The starting design is an antibody Fv modelled against a bacterial response regulator. Its light chain rests on a target helix, while its heavy chain reaches the neighbouring loops and a strand. All structures and changes in binding described here are computational predictions, not experimental observations.

Target: MKALRVLVIEDDAVIGLLLGEMLVEMGHDMCAIAATETAAVIAAGRYDPDLMIVDARLGEGSGLSAVEEIRRTGPIPHLFVSGDASRVRALRPKAVVLQKPFREAELVRAIQRVLDAAVAA

Starting design: VH: EVQLVESGGGLVKPGGSLRLSCAASGFTFSDHIMHWVRQTPEKRLEWVATISRDSSRTYFPDSVKGRFTISRDNAKNSLYLQMNSLRAEDTAVYYCARPYSDGKPGSESGMDVWGQGTTVTVSS VL: DIVMTQTPLSLSVTPGQPASISCKSSQRVVFNNGKTFLNWYLQKPGQSPQLLIYYASNRLSGVPDRFSGSGSGTDFTLKISRVEAEDVGVYYCMQDNLAPLTFGGGTKVEIK

Co-folded model of the target and the binder:
């Protein structure tokens, strides 16, 4: 299984740690965690992630806005996590969205869908 | 031995184009983001471009954005800088550079490997 | 853009005496993981720049321990505890926290 460098965009430290643990169990590496839109943009350029896992809601700013800003420099595979996945899908119909709470198996499938979509594109 | 070797510099008139190459050896080239940095005749160092490991993202300062493009061929361990619409202010020694890494993803900072440089002179 | 200001522009140092170089950034260069993305380089005559210090204070392997980096926030210092003939050249600071990546103007160090 290919190890991925994963940027987590999440303002809740507990959720960030849980995602980090799941990623390690999957053989991936959380190369950075960013709690704000500004920090996410810096981290994306700094750490060259293979994948972003993005909480759609941030305490300061929006995960959706962070992704749009980061993508101005080029494409990057990403998925959203949300307590309200229907709202995210309404705003981004083609986005891969994972409804909170979720289990590791659901995260594995979501990552695979994102990577499959990136190859097809 | 880790090594970077630039080539392709020369004399060109304003408005002209040049393509620089950088050959990498002694390390896994595809594992690293890569930079171009130039040094002006006044000895100022200026960052010029960065490219992601898989070429999906590129970064430029405003001074060269839209005129320069950066590319890489990981199968050939090669980095390139295409410079178009050249101006006198682009006159410099151009270096390719590798970020320092302790081997962990996301630990990159600084530029621990530089080539010898290739000189670009833009003059009428 | 983050402007990096180095002082002095040049130093003449008696061999064996200390030298100190200041670098001030127009903005903080600390990322939210606590790391300070401030680097120091030496360019010896006729050579490419060489990395001395990363993360403000970490010496690259092979750099003599007479070189030390310090500082935080926007104020940084490179010190050479006892300058030797091989330390002659131009010293640059650089920040790689926020694009565009920016260098200081350089400090020339000479032996008098």
């Amino acid at each position: 299984m290919k190890a991925l460098r994963v940027l987590v965009i999440e303002d809740d430290a507990v959720i960030g740690l849980l995602l980090g643990e799941m990623l390690v169990e999957m053989g991936h590496d959380m190369c950075a965690i960013a709690a704000t839109e500004t920090a996410a943009v810096i981290a994306a350029g700094r750490y060259d992630p293979d994948l972003m896992i993005v909480d759609a809601r941030l305490g300061e700013g929006s995960g959706l806005s962070a992704v749009e800003e980061i993508r101005r420099t080029g494409p990057i595979p990403h998925l959203f996590v949300s307590g309200d996945a229907s709202r995210v899908r309404a705003l981004r119909p083609k986005a891969v969205v994972l409804q909170k709470p979720f289990r590791e198996a659901e995260l594995v499938r979501a990552i695979q869908r994102v990577l499959d979509a990136a190859v097809a594109a | 031995e880790v090594q970077l070797v630039e080539s392709g510099g020369g004399l060109v008139k304003p408005g002209g184009s040049l393509r620089l190459s950088c050959a990498a050896s002694g390390f896994t080239f595809s594992d690293h983001i890569m930079h171009w940095v130039r040094q002006t005749p006044e000895k100022r160092l200026e960052w010029v471009a960065t490219i992601s490991r898989d070429s999906s993202r590129t970064y430029f300062p405003d001074s060269v954005k839209g005129r320069f493009t950066i590319s890489r061929d990981n199968a050939k361990n090669s980095l390139y800088l295409q410079m178009n619409s050249l101006r006198a202010e682009d006159t410099a020694v151009y270096y390719c550079a590798r970020p320092y890494s302790d081997g962990k993803p996301g630990s990159e900072s600084g530029m621990d490997v530089w080539g010898q440089g290739t000189t670009v002179t833009v003059s009428s | 853009d983050i402007v990096m200001t180095q002082t002095p522009l040049s130093l003449s140092v008696t061999p064996g005496q200390p030298a100190s170089i200041s670098c001030k950034s127009s903005q903080r260069v600390v990322f939210n993981n606590g790391k300070t993305f401030l680097n120091w380089y030496l360019q010896k005559p006729g050579q490419s720049p060489q990395l001395l210090i990363y993360y403000a204070s970490n010496r690259l392997s092979g750099v003599p321990d007479r070189f030390s980096g310090s500082g935080s926030g926007t104020d940084f210092t490179l010190k050479i505890s006892r300058v030797e003939a091989e330390d002659v050249g131009v010293y640059y600071c650089m920040q790689d926290n926020l694009a565009p990546l920016t260098f200081g103007g350089g400090t020339k160090v000479e032996i008098k």

Numbering is sequential along each chain, and antibody residues are marked heavy or light.

In CDR-H2, heavy Arg53 and heavy Arg57 converge on an acidic target loop containing Asp48 and Asp50, while heavy Thr58 and heavy Tyr59 meet target Thr73. Heavy Ile33 lies against target Asp48, and heavy Pro105 and heavy Glu108 engage target Arg5. Along the helix, light Phe31 covers target Ile42, Ala43 and Tyr47, light Asn33 hydrogen-bonds to that tyrosine, and light Leu98 touches the isoleucine. Light Phe37 and light Asp96 hold target Arg46. Each round is compared with the parent sequence, meaning the best design so far.

The first round, heavy Tyr59→Asn / light Asn32→Tyr, is predicted to impair binding severely. In the parent, heavy Tyr59 lies against target Gly45 and Thr73, while light Asn32 only grazes target Ile33, Ala34, Ala35 and Ala39. The variant cannot be placed reliably. Removing one ring may cost packing and adding another may cause crowding, but the effects cannot be separated. Neither substitution is kept.

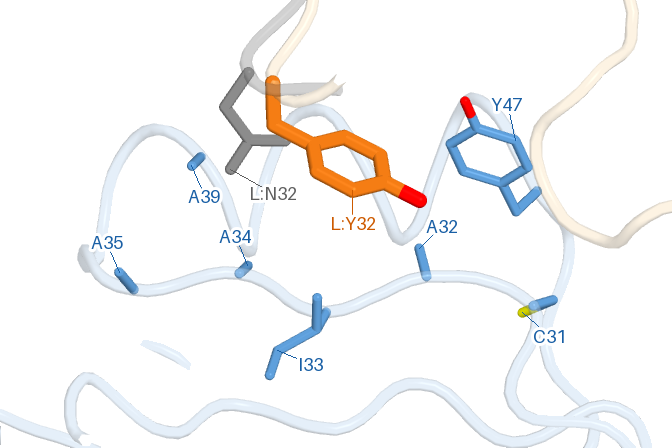
Light Asn32→Tyr is overlaid on the parent's pose near target Ile33, Ala34, Ala35 and Ala39, with the old side chain gray, the new one orange and target residues blue. These views use one predicted model apiece and draw its polar contacts as dashes; some don't hold up in repeat predictions, and the text doesn't count them.

With heavy Ser56→Val, predicted binding is essentially unchanged. The serine sits at the fringe of the target loop running from Thr73 to Pro75. Valine settles against target Gly74 and Pro75, but neighbouring heavy Arg57 loses its contact with target Ile76. The gain and loss may offset each other, and serine stays.

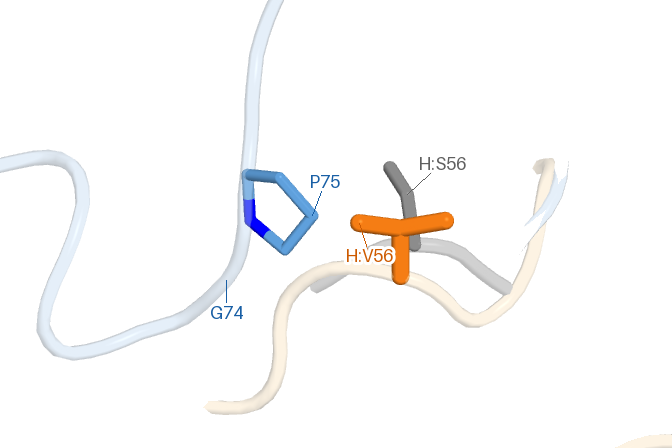
Heavy Ser56→Val is shown beside target Gly74 and Pro75.

Heavy Arg53→Tyr makes the modelled interface deteriorate sharply. The arginine forms salt bridges with target Asp48 and Asp50, reinforced by hydrogen bonds with Asp48 that involve each partner's backbone. It also lies against the positive target Arg5, but the acidic pairing probably outweighs that repulsion. Neutral tyrosine cannot supply such pairing, and the variant, which has no dependable pose, is dropped.

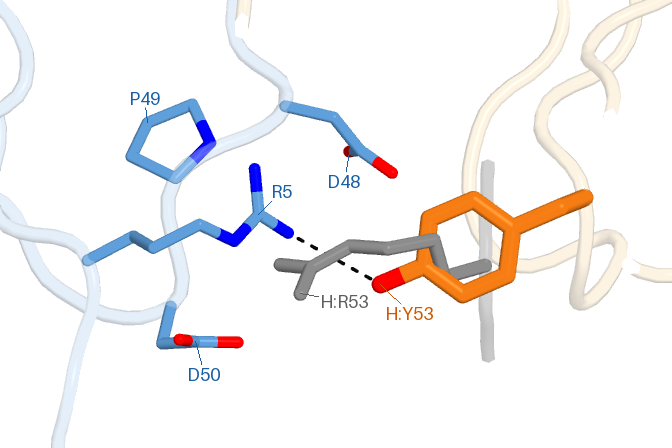
Heavy Arg53→Tyr is shown with target Arg5, Asp48, Pro49 and Asp50.

Heavy Ser56→Gly leaves predicted binding about level, and the parent sequence stands. Like serine, glycine only skims target Thr73, Gly74 and Pro75, suggesting that the serine hydroxyl contributes little.

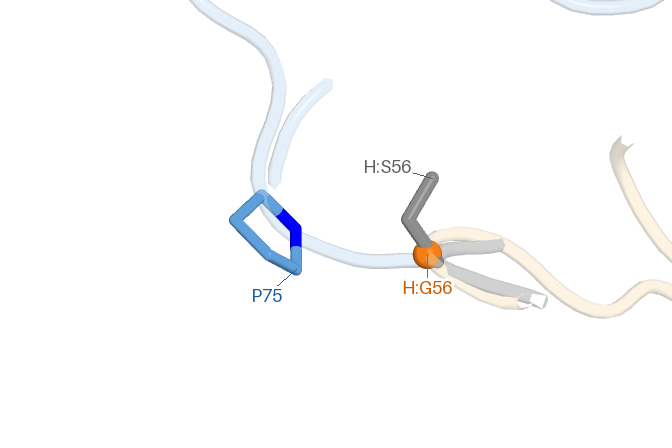
Heavy Ser56→Gly is shown next to target Pro75.

Light Phe37→Arg is predicted to impair binding greatly and is discarded. This CDR-L1 phenylalanine rests against target Arg46, and an aromatic face is generally a good neighbour for an arginine. The substitution removes that face and brings in a like charge. Repulsion is a plausible explanation, although the variant's placement is too uncertain to show it.

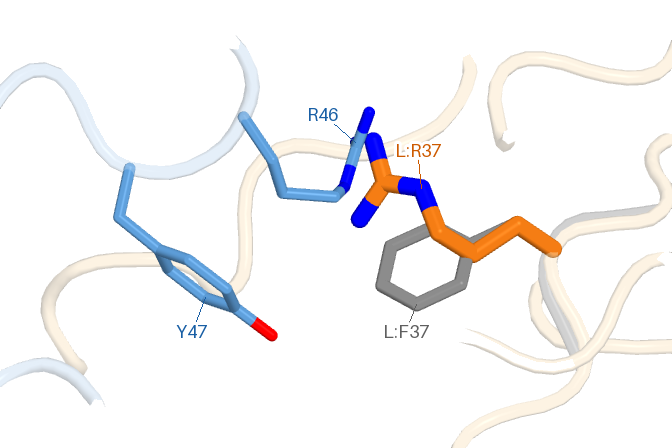
Light Phe37→Arg is overlaid on the parent's pose beside target Arg46 and Tyr47.

The next round combines heavy Arg57→Lys / heavy Pro105→Leu, and the modelled interface deteriorates markedly. Heavy Arg57 normally forms a salt bridge with target Asp48, hydrogen-bonds to the target backbone at Pro49 and Pro75, and lies along Thr73, Gly74 and Ile76. Heavy Pro105, in CDR-H3, touches target Arg5. No trustworthy pose emerges, and this round cannot distinguish lost hydrogen bonding from altered loop shape. The pair is set aside.

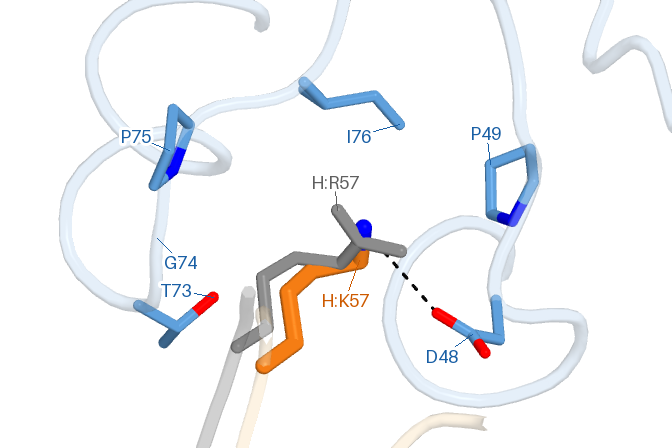
Heavy Arg57→Lys is shown among target Asp48, Pro49 and Thr73 through Ile76.

Heavy Ser52→His is predicted to impair binding. The small CDR-H2 serine makes only marginal contact with target Asp48, so there is little direct interaction to lose. An imidazole ring might instead crowd the place where the heavy-chain arginines meet that aspartate, though the new contacts cannot be read with confidence. Serine is retained.

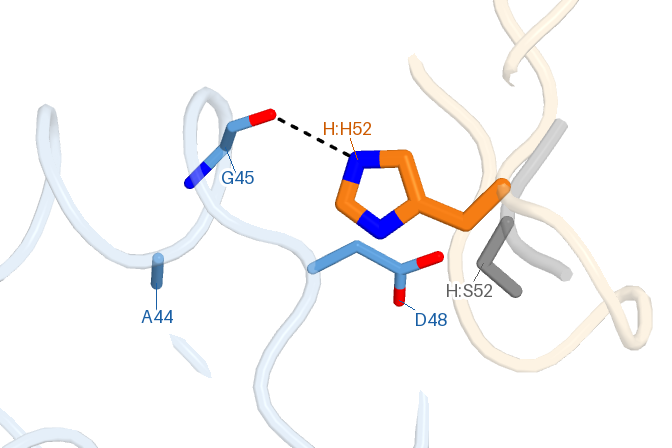
Heavy Ser52→His is shown near target Ala44, Gly45 and Asp48.

Light Leu98→Gln is predicted to improve binding greatly. Both side chains lie against target Ile42 from CDR-L3, so the contacts do not explain the gain. One possibility is that glutamine suits a partly exposed position, touching the isoleucine with its methylene groups while offering its amide to water. Light Gln98 enters the parent sequence.

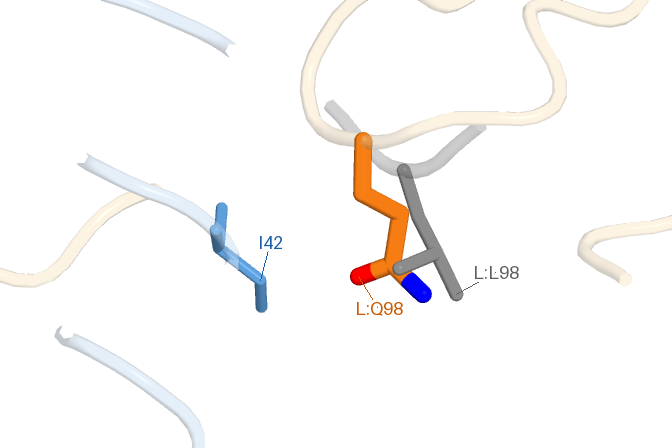
Light Leu98→Gln is shown beside target Ile42.

On this new parent, heavy Arg57→Leu causes a large deterioration of the modelled interface and is rejected. Leucine offers hydrocarbon surface, but it cannot reproduce arginine's salt bridge to target Asp48 or its side-chain hydrogen bonds to the target backbone. The variant finds no convincing pose, which suggests that nonpolar packing alone is insufficient here.

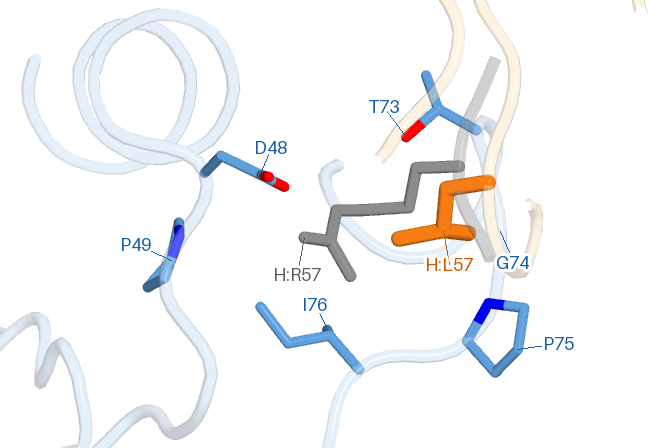
Heavy Arg57→Leu is overlaid on the parent's pose among target Asp48, Pro49 and Thr73 through Ile76.

Heavy Ser56→Leu makes no appreciable difference to predicted binding. Leucine turns serine's glancing approach into real contact with target Pro75, yet added surface at this margin seems to count for little. The parent sequence keeps serine.

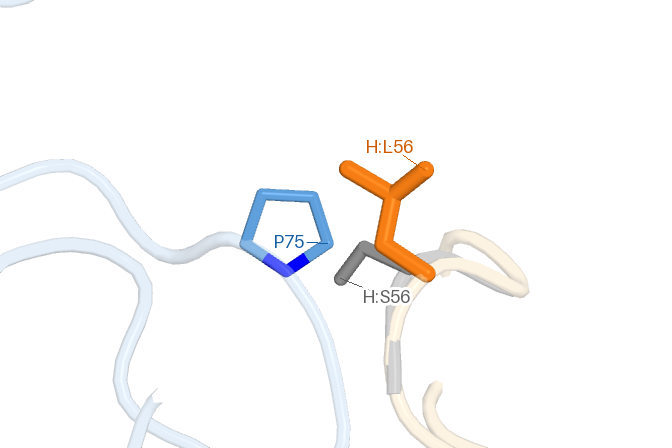
Heavy Ser56→Leu is shown next to target Pro75.

With light Asn97→Leu, the modelled interface improves. The CDR-L3 asparagine only brushes target Ile42 and Arg46, whereas leucine nestles against Ile42. Light Phe31 also gains contact with target Ala39. A nonpolar side chain probably suits this hydrophobic part of the helix and may help the adjacent loop settle. Light Leu97 is carried forward alongside light Gln98.

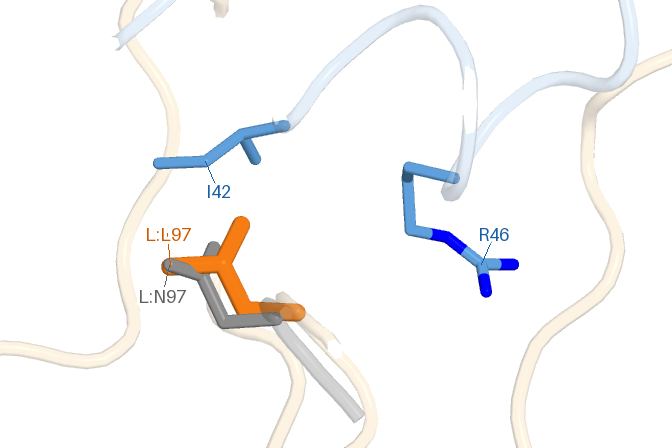
Light Asn97→Leu is shown with target Ile42 and Arg46.

Heavy Arg57→Lys, now made alone, is predicted to impair binding severely. The variant has no reliable placement even though it preserves the positive charge. Arginine's flat guanidinium group can donate hydrogen bonds in several directions, and the shorter lysine probably cannot reach target Asp48 and the nearby backbone at once. Arginine stays.

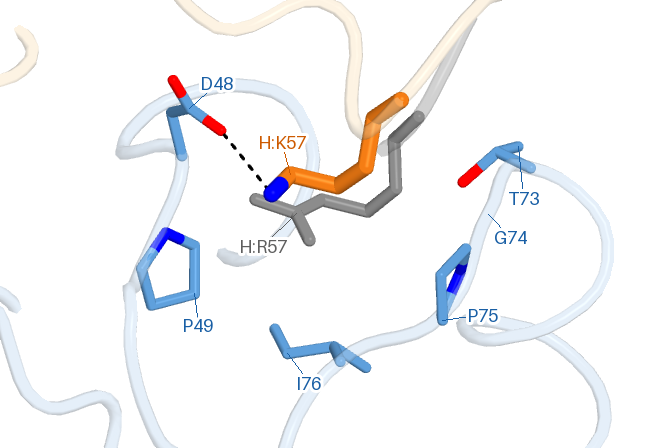
Heavy Arg57→Lys is shown with target Asp48, Pro49 and Thr73 through Ile76.

Under heavy Arg57→Ile, the modelled interface deteriorates steeply, leaving the parent sequence in place. Isoleucine is short, branched and uncharged, with nothing to offer target Asp48 or the backbone carbonyls that arginine reaches. Its own contacts remain unresolved. Together with leucine and lysine, it points to a need for both charge and hydrogen-bonding geometry.

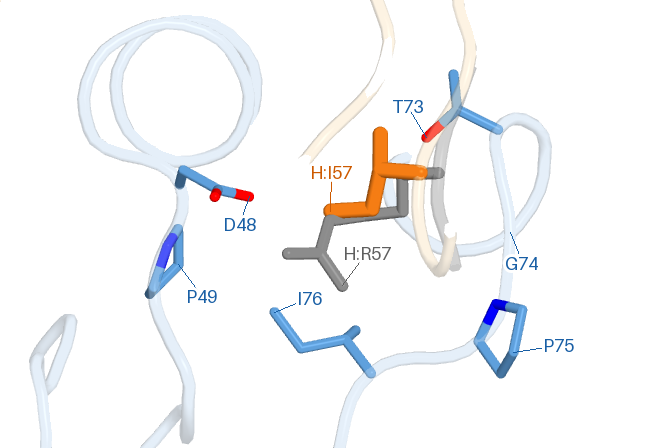
Heavy Arg57→Ile is overlaid on the parent's pose near target Asp48, Pro49 and Thr73 through Ile76.

Heavy Arg53→Leu / light Asp96→Trp is predicted to impair binding by a wide margin. The first substitution removes the charge that pairs with target Asp48 and Asp50. The second puts a bulky ring at a CDR-L3 position whose backbone hydrogen-bonds to target Arg46. Either could be harmful, and with both changed and the pose uncertain, neither can be singled out. Both are dropped.

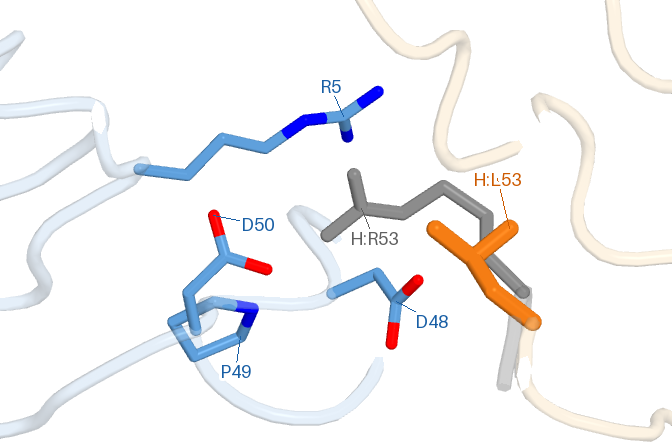
Heavy Arg53→Leu is shown among target Arg5, Asp48, Pro49 and Asp50.

After heavy Ser56→Pro, predicted binding is much the same. In the current parent, serine already rests against target Pro75, and proline preserves that contact, while light Phe31 loses touch with target Ala39. The position appears to tolerate even a constrained backbone, but proline is not adopted.

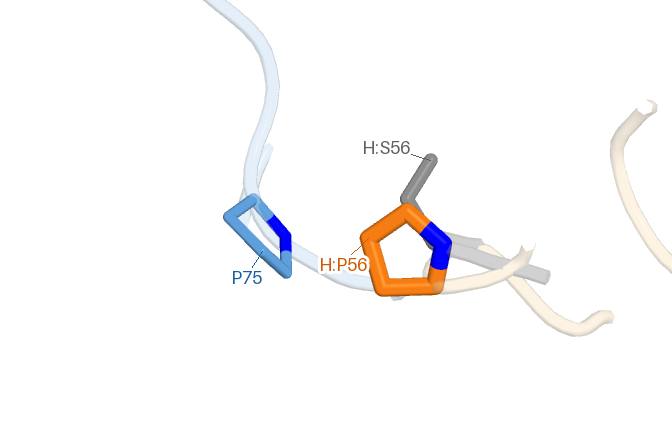
Heavy Ser56→Pro is shown beside target Pro75.

Heavy Tyr59→Thr makes the modelled interface deteriorate. Threonine still touches target Thr73 but no longer reaches Gly45. Heavy Arg57 also changes partners, gaining hydrogen bonds to target Thr73 and the backbone of target Ile70 while losing its salt bridge to Asp48 and its bonds to the Pro49 and Pro75 backbone. The tyrosine may therefore help position the arginine as well as cover the target, and it is retained.

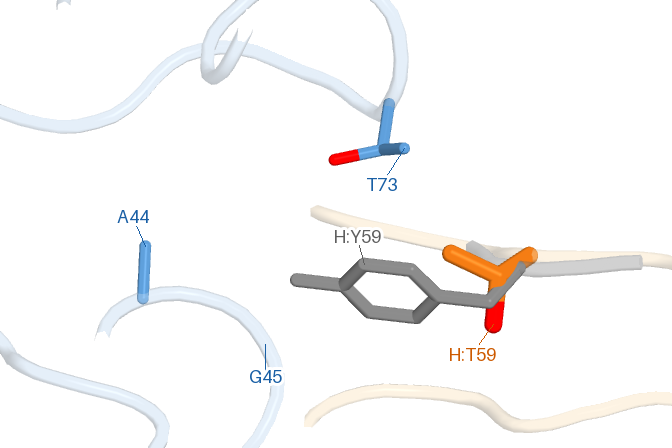
Heavy Tyr59→Thr is shown with target Ala44, Gly45 and Thr73.

Heavy Ser55→Gly / heavy Ser56→Leu is predicted to improve binding, and both substitutions are kept. Heavy position 55 has no persistent target contact before or after, and heavy position 56 meets target Pro75 either way, so the contacts offer no clear explanation. Glycine may let CDR-H2 turn with less strain. Leucine alone is neutral on an earlier parent, but glycine is untested alone, so the gain belongs to the pair.

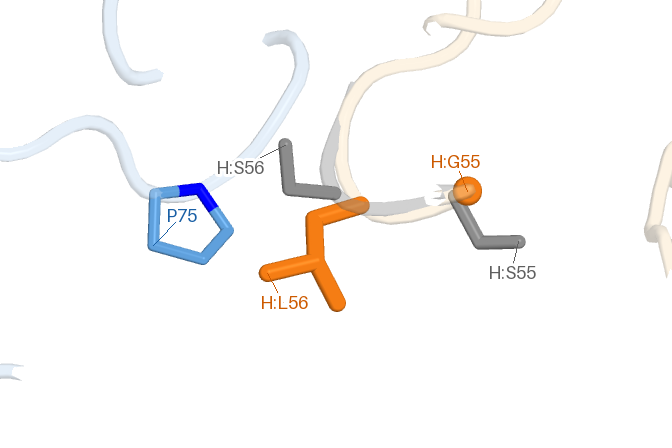
Heavy Ser55→Gly / heavy Ser56→Leu is shown near target Pro75.

The best design overall carries heavy Ser55→Gly / heavy Ser56→Leu / light Asn97→Leu / light Leu98→Gln. Its interface is modelled with confidence, and its predicted binding is greatly improved over the start.

Final design: VH: EVQLVESGGGLVKPGGSLRLSCAASGFTFSDHIMHWVRQTPEKRLEWVATISRDGLRTYFPDSVKGRFTISRDNAKNSLYLQMNSLRAEDTAVYYCARPYSDGKPGSESGMDVWGQGTTVTVSS VL: DIVMTQTPLSLSVTPGQPASISCKSSQRVVFNNGKTFLNWYLQKPGQSPQLLIYYASNRLSGVPDRFSGSGSGTDFTLKISRVEAEDVGVYYCMQDLQAPLTFGGGTKVEIK

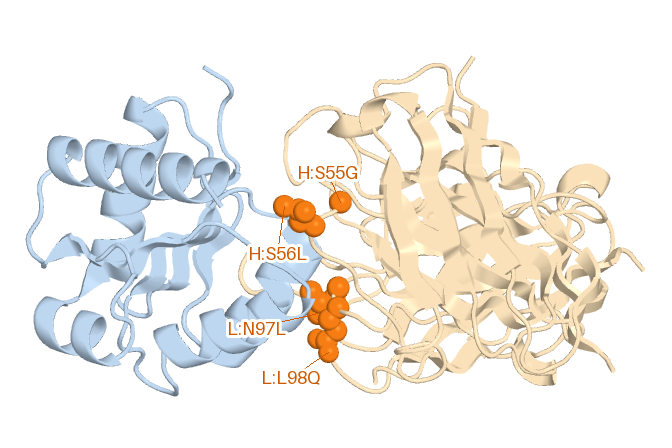
The whole final complex is shown with the target pale blue, the antibody pale orange and the side chains that differ from the start as orange spheres.

Against this target, the predictions favor arginines at heavy positions 53 and 57, facing the acidic target loop at Asp48 and Asp50, supported by a small residue at heavy 52 and tyrosine at heavy 59. Along the helix, they favor keeping aromatic light Phe37 against target Arg46, with nonpolar leucine at light 97 and polar glutamine at light 98 beside target Ile42. Light Phe31, light Asp96 and heavy Glu108 supply further packing and charge pairing in the final model, although none is varied alone. Heavy position 56 accepts many shapes, with a predicted gain only when leucine is paired with glycine at heavy 55. The changes to avoid are replacing either arginine (even with lysine at heavy 57), adding bulk at heavy 52, shortening heavy 59, and placing a positive charge against target Arg46.